Mutating a nanobody against a DUF1858 protein

The target is a DUF1858 domain-containing protein from a Syntrophomonadaceae bacterium.

Target sequence: MTIITPGMSLLQIVELSPQSEEVFHQYDAEAGCCILCNNLFDSLEEVAKIYSLDLNQILAKLKGLDHTMEG

Starting nanobody, numbered sequentially rather than by an antibody scheme: QVQLVESGGGLVQAGGSLRLSCAASGSITNIHTMGWYRQAPGKERELVAAINRGGRTKYADSVKGRFTISRDNAKNTVYLQMNSLKPEDTAVYYCNFYTFRPVGGYKRLFAYWGKGTPVTVSS

Predicted complex (target, then binder):
């Protein structure tokens, strides 16, 4: 089971789940910039604050990528 | 074809200072994040400091207040100023660069690593 938490950096998340790159790119328009490019070592929580993004929505999308049904 | 070349390492007494440099050779564009890692014998490689294109920095707790990372975007060069060095800072120091390149409509993360420069801090 892959665990993604708000305290993990974007780099950690991408290394754990490479498909997460696409999730972050979905938010680039809202942020007005390339989030991964500018915030690679920032935590997910910090990034959500910086760009006023919905942290829970992002977490849900990230956890859905790593979704391997355990039953 | 991109090579990262570190310089500035060596032997220094505790309390001393060193300035590391790392420059990219070859064609590399859109370097977004530059960093320094270190690896001491018998330990895992750890992040020391990182700096993004806009100048925001991150530091390991063990080096805050003593080390300063900076970058020169025109030269594709990253620097690490290491002050108040301690024997526990002894390690091989590696620079790295992160880029994002378009691949099929997506920006893909690529990392480039230097070969490392040894730093020894004697007591």
């Amino acid at each position: 089971m892959t665990i993604i938490t708000p305290g993990m950096s974007l780099l950690q998340i991408v290394e754990l789940s490479p498909q997460s790159e696409e999730v972050f790119h979905q938010y680039d328009a809202e942020a007005g910039c390339c989030i991964l490019c500018n915030n690679l070592f920032d935590s997910l929580e910090e990034v959500a604050k910086i760009y006023s993004l919905d942290l829970n929505q992002i977490l849900a999308k990230l956890k859905g990528l790593d979704h391997t049904m355990e039953g | 074809q991109v090579q990262l070349v570190e310089s500035g390492g060596g032997l220094v007494q505790a309390g001393g200072s060193l300035r590391l440099s790392c420059a990219a050779s070859g064609s590399i564009t859109n370097i977004h994040t530059m960093g320094w890692y270190r690896q001491a014998p018998g330990k895992e490689r750890e992040l020391v400091a990182a700096i993004n294109r806009g100048g925001r920095t991150k530091y390991a707790d063990s080096v805050k207040g003593r080390f300063t990372i900076s970058r020169d975007n025109a030269k594709n060069t990253v620097y690490l100023q290491m002050n108040s060095l301690k024997p526990e800072d002894t390690a091989v120091y590696y620079c790295n660069f992160y880029t994002f390149r378009p691949v099929g409509g997506y920006k893909r993360l690529f990392a480039y690593w230097g070969k490392g420069t040894p730093v020894t801090v004697s007591s």

Every structure here is computed, and every effect reflects a model's rating of the predicted interface, not a measurement.

1. What does p.Phe100Ser/p.Tyr106Phe do to the starting nanobody, our first template? In its CDR3 loop, Phe100 rests against target Leu36 and Cys37, and Tyr106 against target Glu22. Prediction: essentially no change, so the template stays. Ser100 only grazes target Cys37, Phe106 shifts to target His25, and binder Lys107 picks up target Cys34. Lost and gained contacts may offset each other.

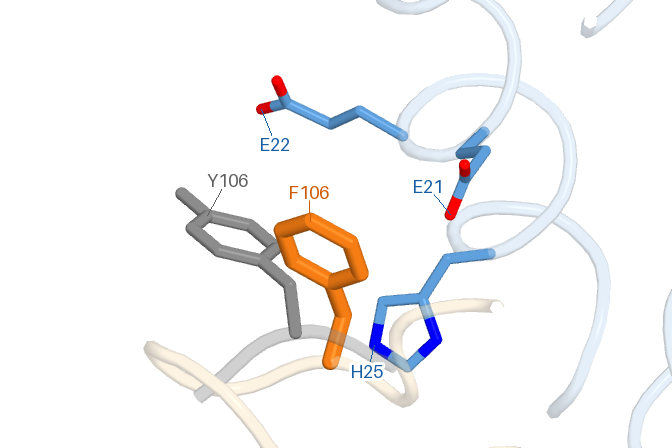
Binder p.Tyr106Phe, with the old side chain in gray, the new one in orange, and target Glu21, Glu22 and His25 in blue. Dashes in these pictures mark polar contacts in a single prediction; the text follows the consensus of the predictions, so the two can differ.

2. How does p.Tyr98Leu/p.Phe100Val fare? In CDR3, Tyr98 lies against target Leu11, Leu40 and Phe41, while Phe100 covers target Leu36 and Cys37. Prediction: the variant underperforms in silico. The model cannot place it confidently, so its contacts are unknown. Both replacements are hydrophobic, but they may be too small to fill the space the rings occupy.

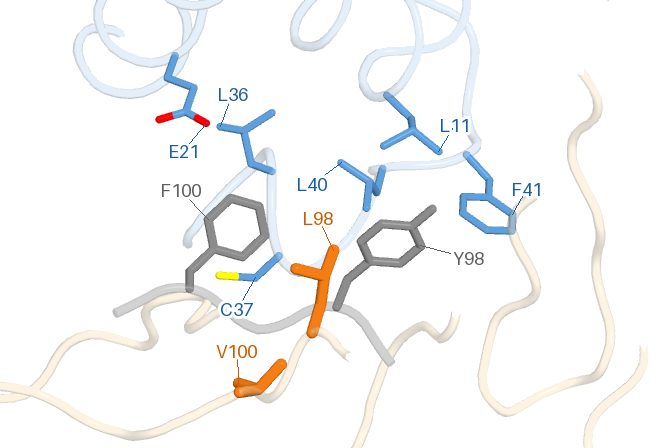
Binder p.Tyr98Leu/p.Phe100Val with target Leu11, Glu21, Leu36, Cys37, Leu40 and Phe41.

3. What about p.Arg108His, at a CDR3 residue that only brushes target Glu21? Prediction: level with the template, which is kept. His108 is just as peripheral, suggesting that arginine's positive charge contributes little here despite the nearby acid.

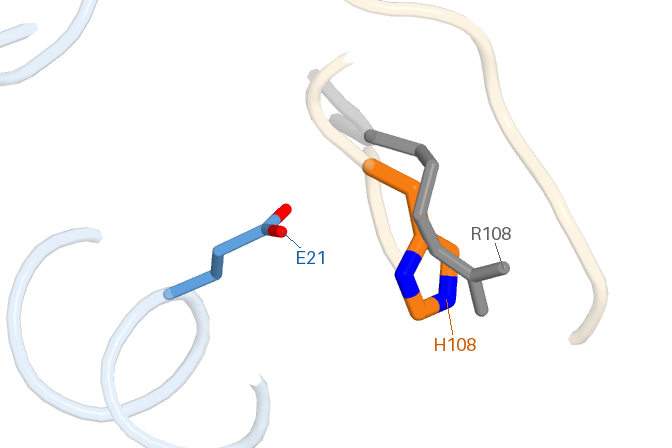
Binder p.Arg108His beside target Glu21.

4. What follows from p.Arg56Tyr/p.Arg108Leu? Arg56, in CDR2, forms a salt bridge with target Asp42, while Arg108 skims target Glu21. Prediction: a loss by the score, with no reliable model of the complex. Tyrosine cannot supply the charge for that bridge, a plausible cause, although the two mutations are not separated.

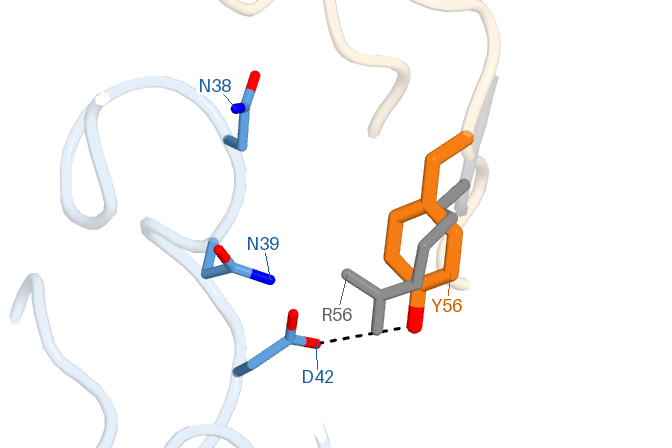
Binder p.Arg56Tyr near target Asn38, Asn39 and Asp42.

5. How does p.Asn52Arg/p.Tyr106Trp compare? Asn52, in CDR2, touches target Asn38 and hydrogen-bonds to its backbone, and Tyr106 leans on target Glu22. Prediction: the pair outperforms the template in silico and replaces it. Arg52 keeps the backbone bond, and the broader Trp106 ring spans target Glu21, Glu22 and His25. Binder Tyr98 gains a hydrogen bond to target Glu15 and binder Lys107 reaches target Cys37, while binder Lys58 loses its salt bridge to target Glu46. Wider contact may explain the gain, but neither mutation can claim it alone.

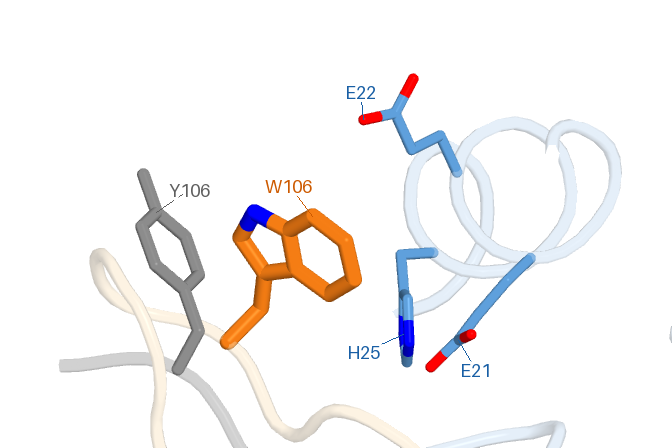
Binder p.Tyr106Trp with target Glu21, Glu22 and His25, the old binder overlaid on the new pose.

6. What happens with p.Arg52Thr/p.Arg108Ser? Arg52 bonds to the backbone of target Asn38, and Arg108 sits at the fringe of target Glu21. Prediction: computed affinity falls. Ser108 stays marginal, and Thr52 finds no lasting contact. Binder Arg56 takes over the backbone bond, but binder Tyr98 loses its bond to target Glu15. Threonine may lack the reach of asparagine or arginine.

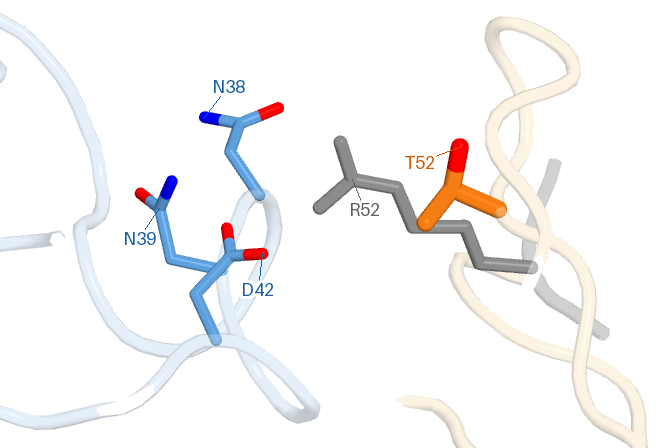
Binder p.Arg52Thr near target Asn38, Asn39 and Asp42.

7. What does p.Phe100Ser do alone, replacing the ring that lies on target Leu36 and Cys37? Prediction: the variant is inferior by the score. Ser100 hardly reaches target Cys37, and a small polar group probably leaves this hydrophobic patch poorly covered. The same mutation shows no net cost in step 1, where different residues at binder positions 52 and 106 may mask it.

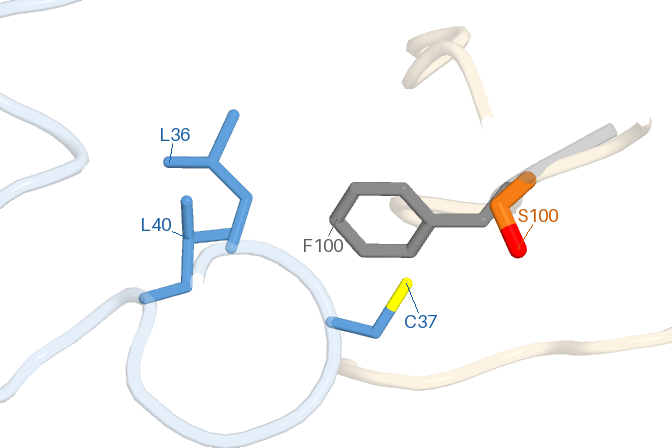
Binder p.Phe100Ser with target Leu36, Cys37 and Leu40.

8. Where does p.Ala50Val/p.Phe100Trp/p.Leu109Thr lead? Ala50, in CDR2, touches target Phe41, and Phe100 meets target Leu36 and Cys37. Leu109, in CDR3, contacts target Leu40 and makes a backbone hydrogen bond to target Glu21. Prediction: a large loss in silico, and no trustworthy binding geometry. Extra bulk at binder position 50 or 100 could crowd the interface, but any of the three might be responsible.

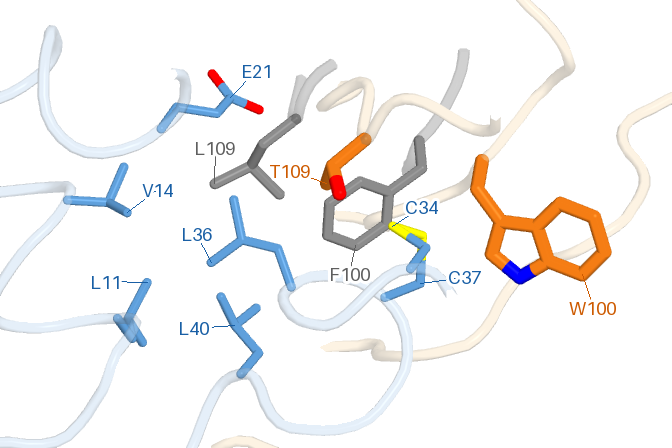
Binder p.Phe100Trp/p.Leu109Thr amid target Leu11, Val14, Glu21, Cys34, Leu36, Cys37 and Leu40.

9. What is the effect of p.Lys58Met, at a CDR2 residue lying against target Phe41? Prediction: modelled affinity rises sharply, and this becomes the template. Met58 keeps that contact, and binder Tyr98 now also presses against target Glu15. Methionine is long and flexible like lysine but uncharged, so it likely suits the aromatic ring without the cost of shielding a charge from water.

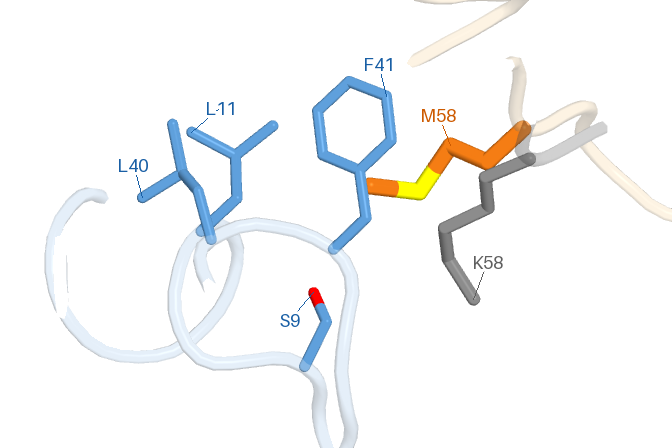
Binder p.Lys58Met with target Ser9, Leu11, Leu40 and Phe41.

10. How does p.Phe100Glu behave where the ring meets target Leu36 and Cys37? Prediction: it underperforms badly in silico. Glu100 holds on to target Cys37 but not Leu36. Binder residues 98, 106 and 107 also lose contacts, though new ones appear, including a salt bridge from binder Arg45 to target Glu15. A carboxylate is probably costly to bury on this nonpolar patch.

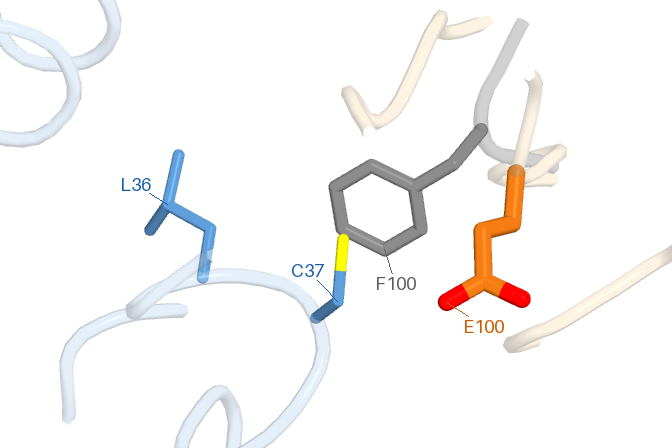
Binder p.Phe100Glu beside target Leu36 and Cys37.

11. What comes of p.Ile51Val/p.Arg56Asn/p.Trp106Phe? Ile51, in CDR2, skims target Phe41. Arg56 rests on that ring and pairs with target Asp42, and Trp106 spans target Glu21, Glu22 and His25. Prediction: expected affinity falls. Val51 remains peripheral, Asn56 loses the salt bridge and most of the ring contact, and Phe106 gives up target Glu21. The missing arginine is the likeliest cause, as in step 4, though it is not isolated.

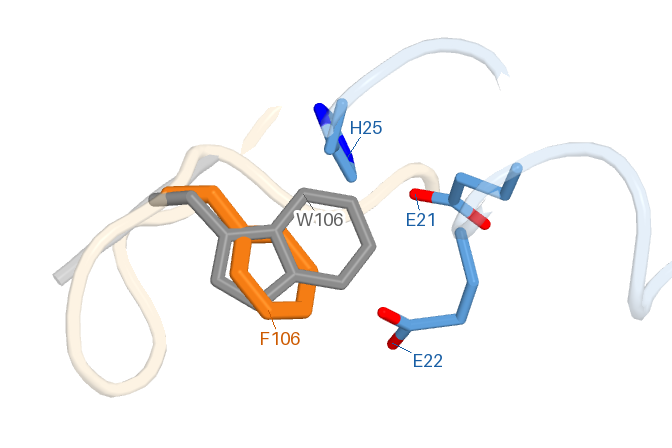
Binder p.Trp106Phe with target Glu21, Glu22 and His25.

12. And p.Tyr98Lys/p.Trp106Tyr/p.Arg108His? Tyr98 touches target Leu11 and Glu15, hydrogen-bonding to the latter. Trp106 covers target Glu21, Glu22 and His25, and Arg108 brushes the first two. Prediction: about even, and the template is unchanged. Tyr106 retains only target His25, and His108 stays marginal. Lys98 still touches target Leu11 and forms a salt bridge with Glu15, so its carbon chain and charged tip may stand in for tyrosine's ring and hydroxyl.

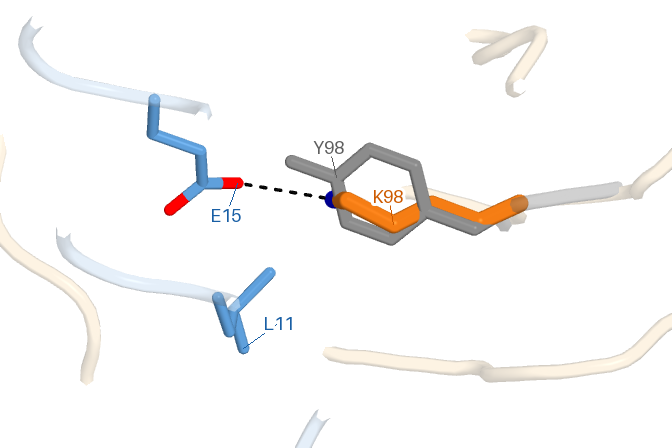
Binder p.Tyr98Lys beside target Leu11 and Glu15.

13. What does p.Arg56Ser/p.Tyr98Phe bring? Arg56 engages target Phe41 and Asp42, while Tyr98 engages target Leu11 and Glu15. Prediction: far inferior by the score. Ser56 only grazes target Phe41, and Phe98 keeps target Leu11 but has no hydroxyl for Glu15. Removing the partners of both target acids probably explains the drop, with each mutation's share unknown.

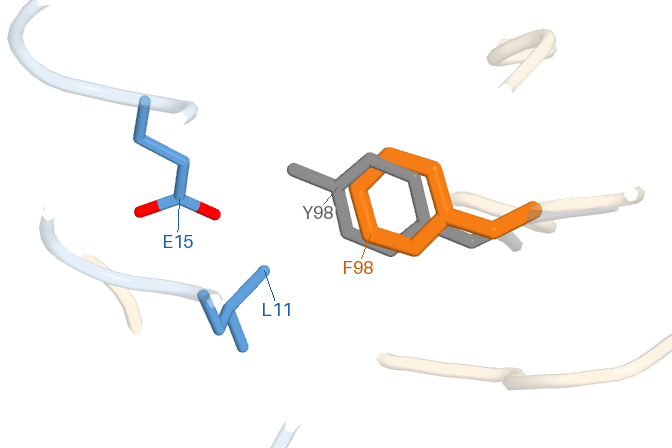
Binder p.Tyr98Phe beside target Leu11 and Glu15.

14. How does p.Trp106Tyr fare alone, where tryptophan spans target Glu21, Glu22 and His25? Prediction: no appreciable difference, so Trp106 stays. Tyr106 contacts only target His25. Tryptophan's wider footprint therefore seems to add little in this template, which cautions against crediting it for step 5.

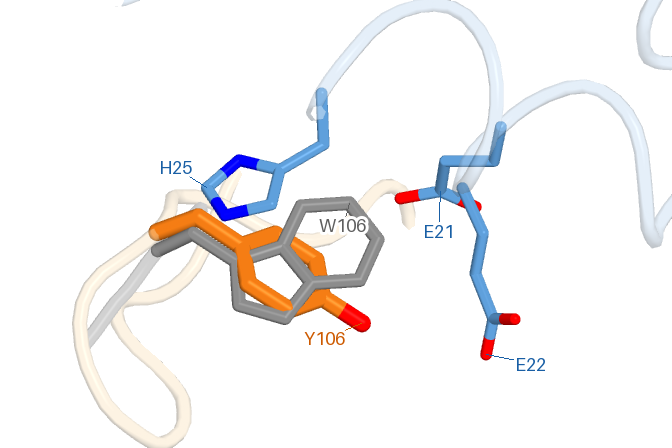
Binder p.Trp106Tyr with target Glu21, Glu22 and His25.

15. What results from p.His32Asp/p.Arg101Glu/p.Lys107Met? His32, in CDR1, bonds to the backbone of target Cys37 and touches target Leu40. In CDR3, Arg101 has no stable target partner, and Lys107 lies on target Cys37. Prediction: a gain in silico, and all three enter the template. Asp32 barely reaches target Leu40, Glu101 remains unengaged, and Met107 keeps target Cys37. Binder Arg52 switches its bond from the backbone of target Asn38 to that of Cys37, and both it and binder Phe100 gain target Leu40. This rearrangement, or an uncharged residue 107, may help, but the contacts single out no mutation.

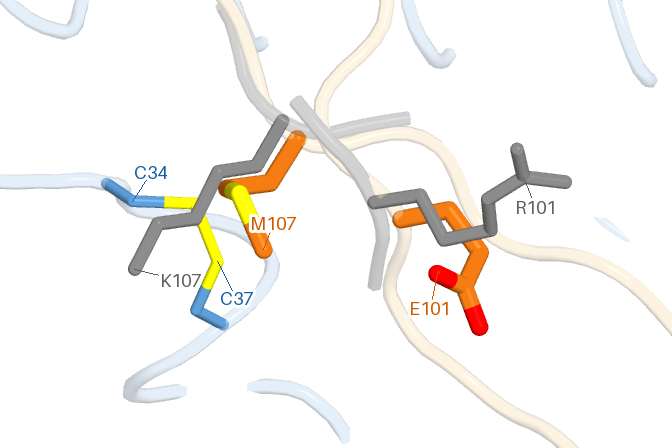
Binder p.Arg101Glu/p.Lys107Met with target Cys34 and Cys37.

16. How does p.Ile51Phe/p.Phe100Tyr/p.Leu109Tyr compare? Ile51 skims target Phe41, Phe100 covers target Leu36, Cys37 and Leu40, and Leu109 makes a backbone hydrogen bond to target Glu21. Prediction: computed affinity falls steeply, and the model settles on no convincing complex. All three side chains grow, so crowding is possible, but there are no contacts to confirm it.

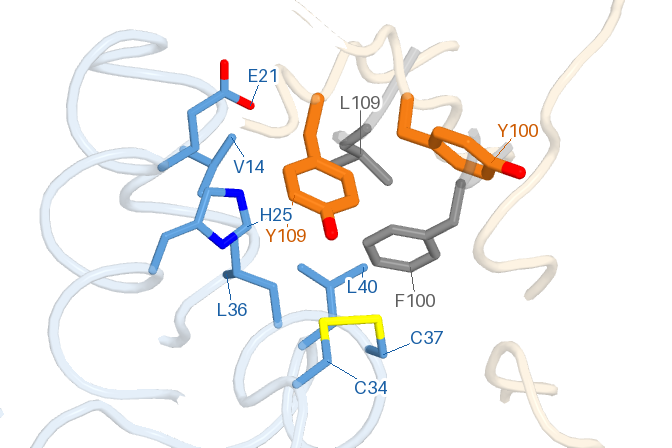
Binder p.Phe100Tyr/p.Leu109Tyr amid target Val14, Glu21, His25, Cys34, Leu36, Cys37 and Leu40.

17. What about p.Tyr98Glu/p.Phe100Val? Tyr98 touches target Leu11 and bonds to target Glu15, while Phe100 sits on target Leu36, Cys37 and Leu40. Prediction: a large loss by the score, with the nanobody's placement uncertain. Glu98 could repel target Glu15, and valine may again be too small for the hydrophobic patch.

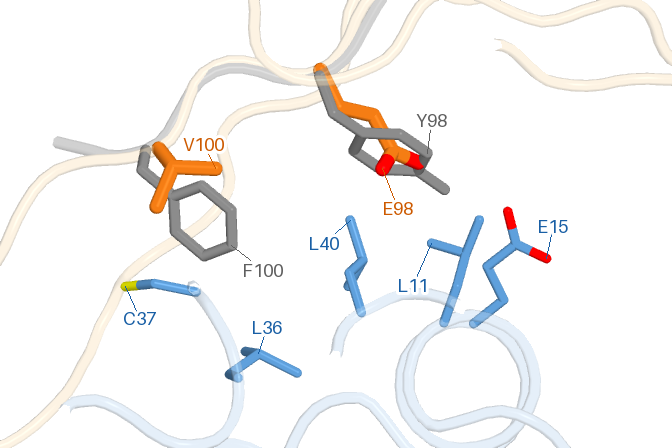
Binder p.Tyr98Glu/p.Phe100Val overlaid on the earlier design's pose, with target Leu11, Glu15, Leu36, Cys37 and Leu40.

The best design is the template from step 15, which is far superior to the start by the score and has a confidently predicted interface. It carries p.His32Asp/p.Asn52Arg/p.Lys58Met/p.Arg101Glu/p.Tyr106Trp/p.Lys107Met.

Final nanobody: QVQLVESGGGLVQAGGSLRLSCAASGSITNIDTMGWYRQAPGKERELVAAIRRGGRTMYADSVKGRFTISRDNAKNTVYLQMNSLKPEDTAVYYCNFYTFEPVGGWMRLFAYWGKGTPVTVSS

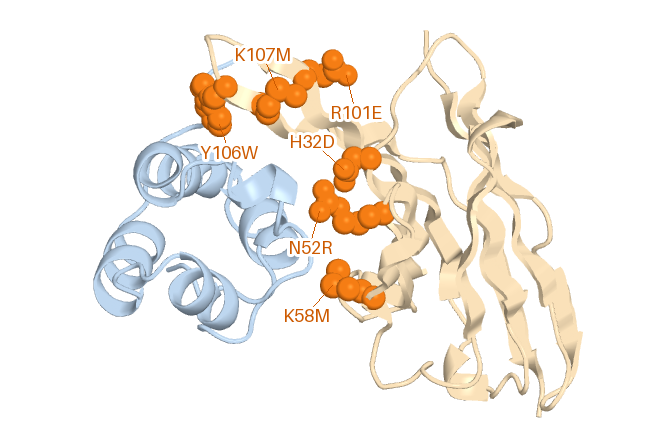
The final complex, with the target in pale blue, the binder in pale orange, and side chains that differ from the start as orange spheres.

The predictions favor a binder that covers the target's hydrophobic residues and pairs with the acids beside them. Target Phe41 is surrounded by binder Thr33, Ala50, Arg52, Arg56 and Met58, with uncharged Met58 giving the clearest single gain. Arg52 also bonds to the target backbone, and Arg56 supplies a positive charge for target Asp42.

In CDR3, the predictions favor phenylalanine at 100, over target Leu36, Cys37 and Leu40. Position 98 appears to need a side chain that both touches target Leu11 and bonds to Glu15, as tyrosine and lysine do. Tryptophan or tyrosine serves at 106 against target His25, Met107 fits beside target Cys37, and Leu109 provides a backbone bond to target Glu21.

The clearest things to avoid are serine and glutamate at binder position 100. On the weaker evidence of combined mutations, the predictions also disfavor replacing Arg56, putting threonine at 52, leaving 98 unable to donate a hydrogen bond, and enlarging several side chains at once among positions 50, 51, 100 and 109.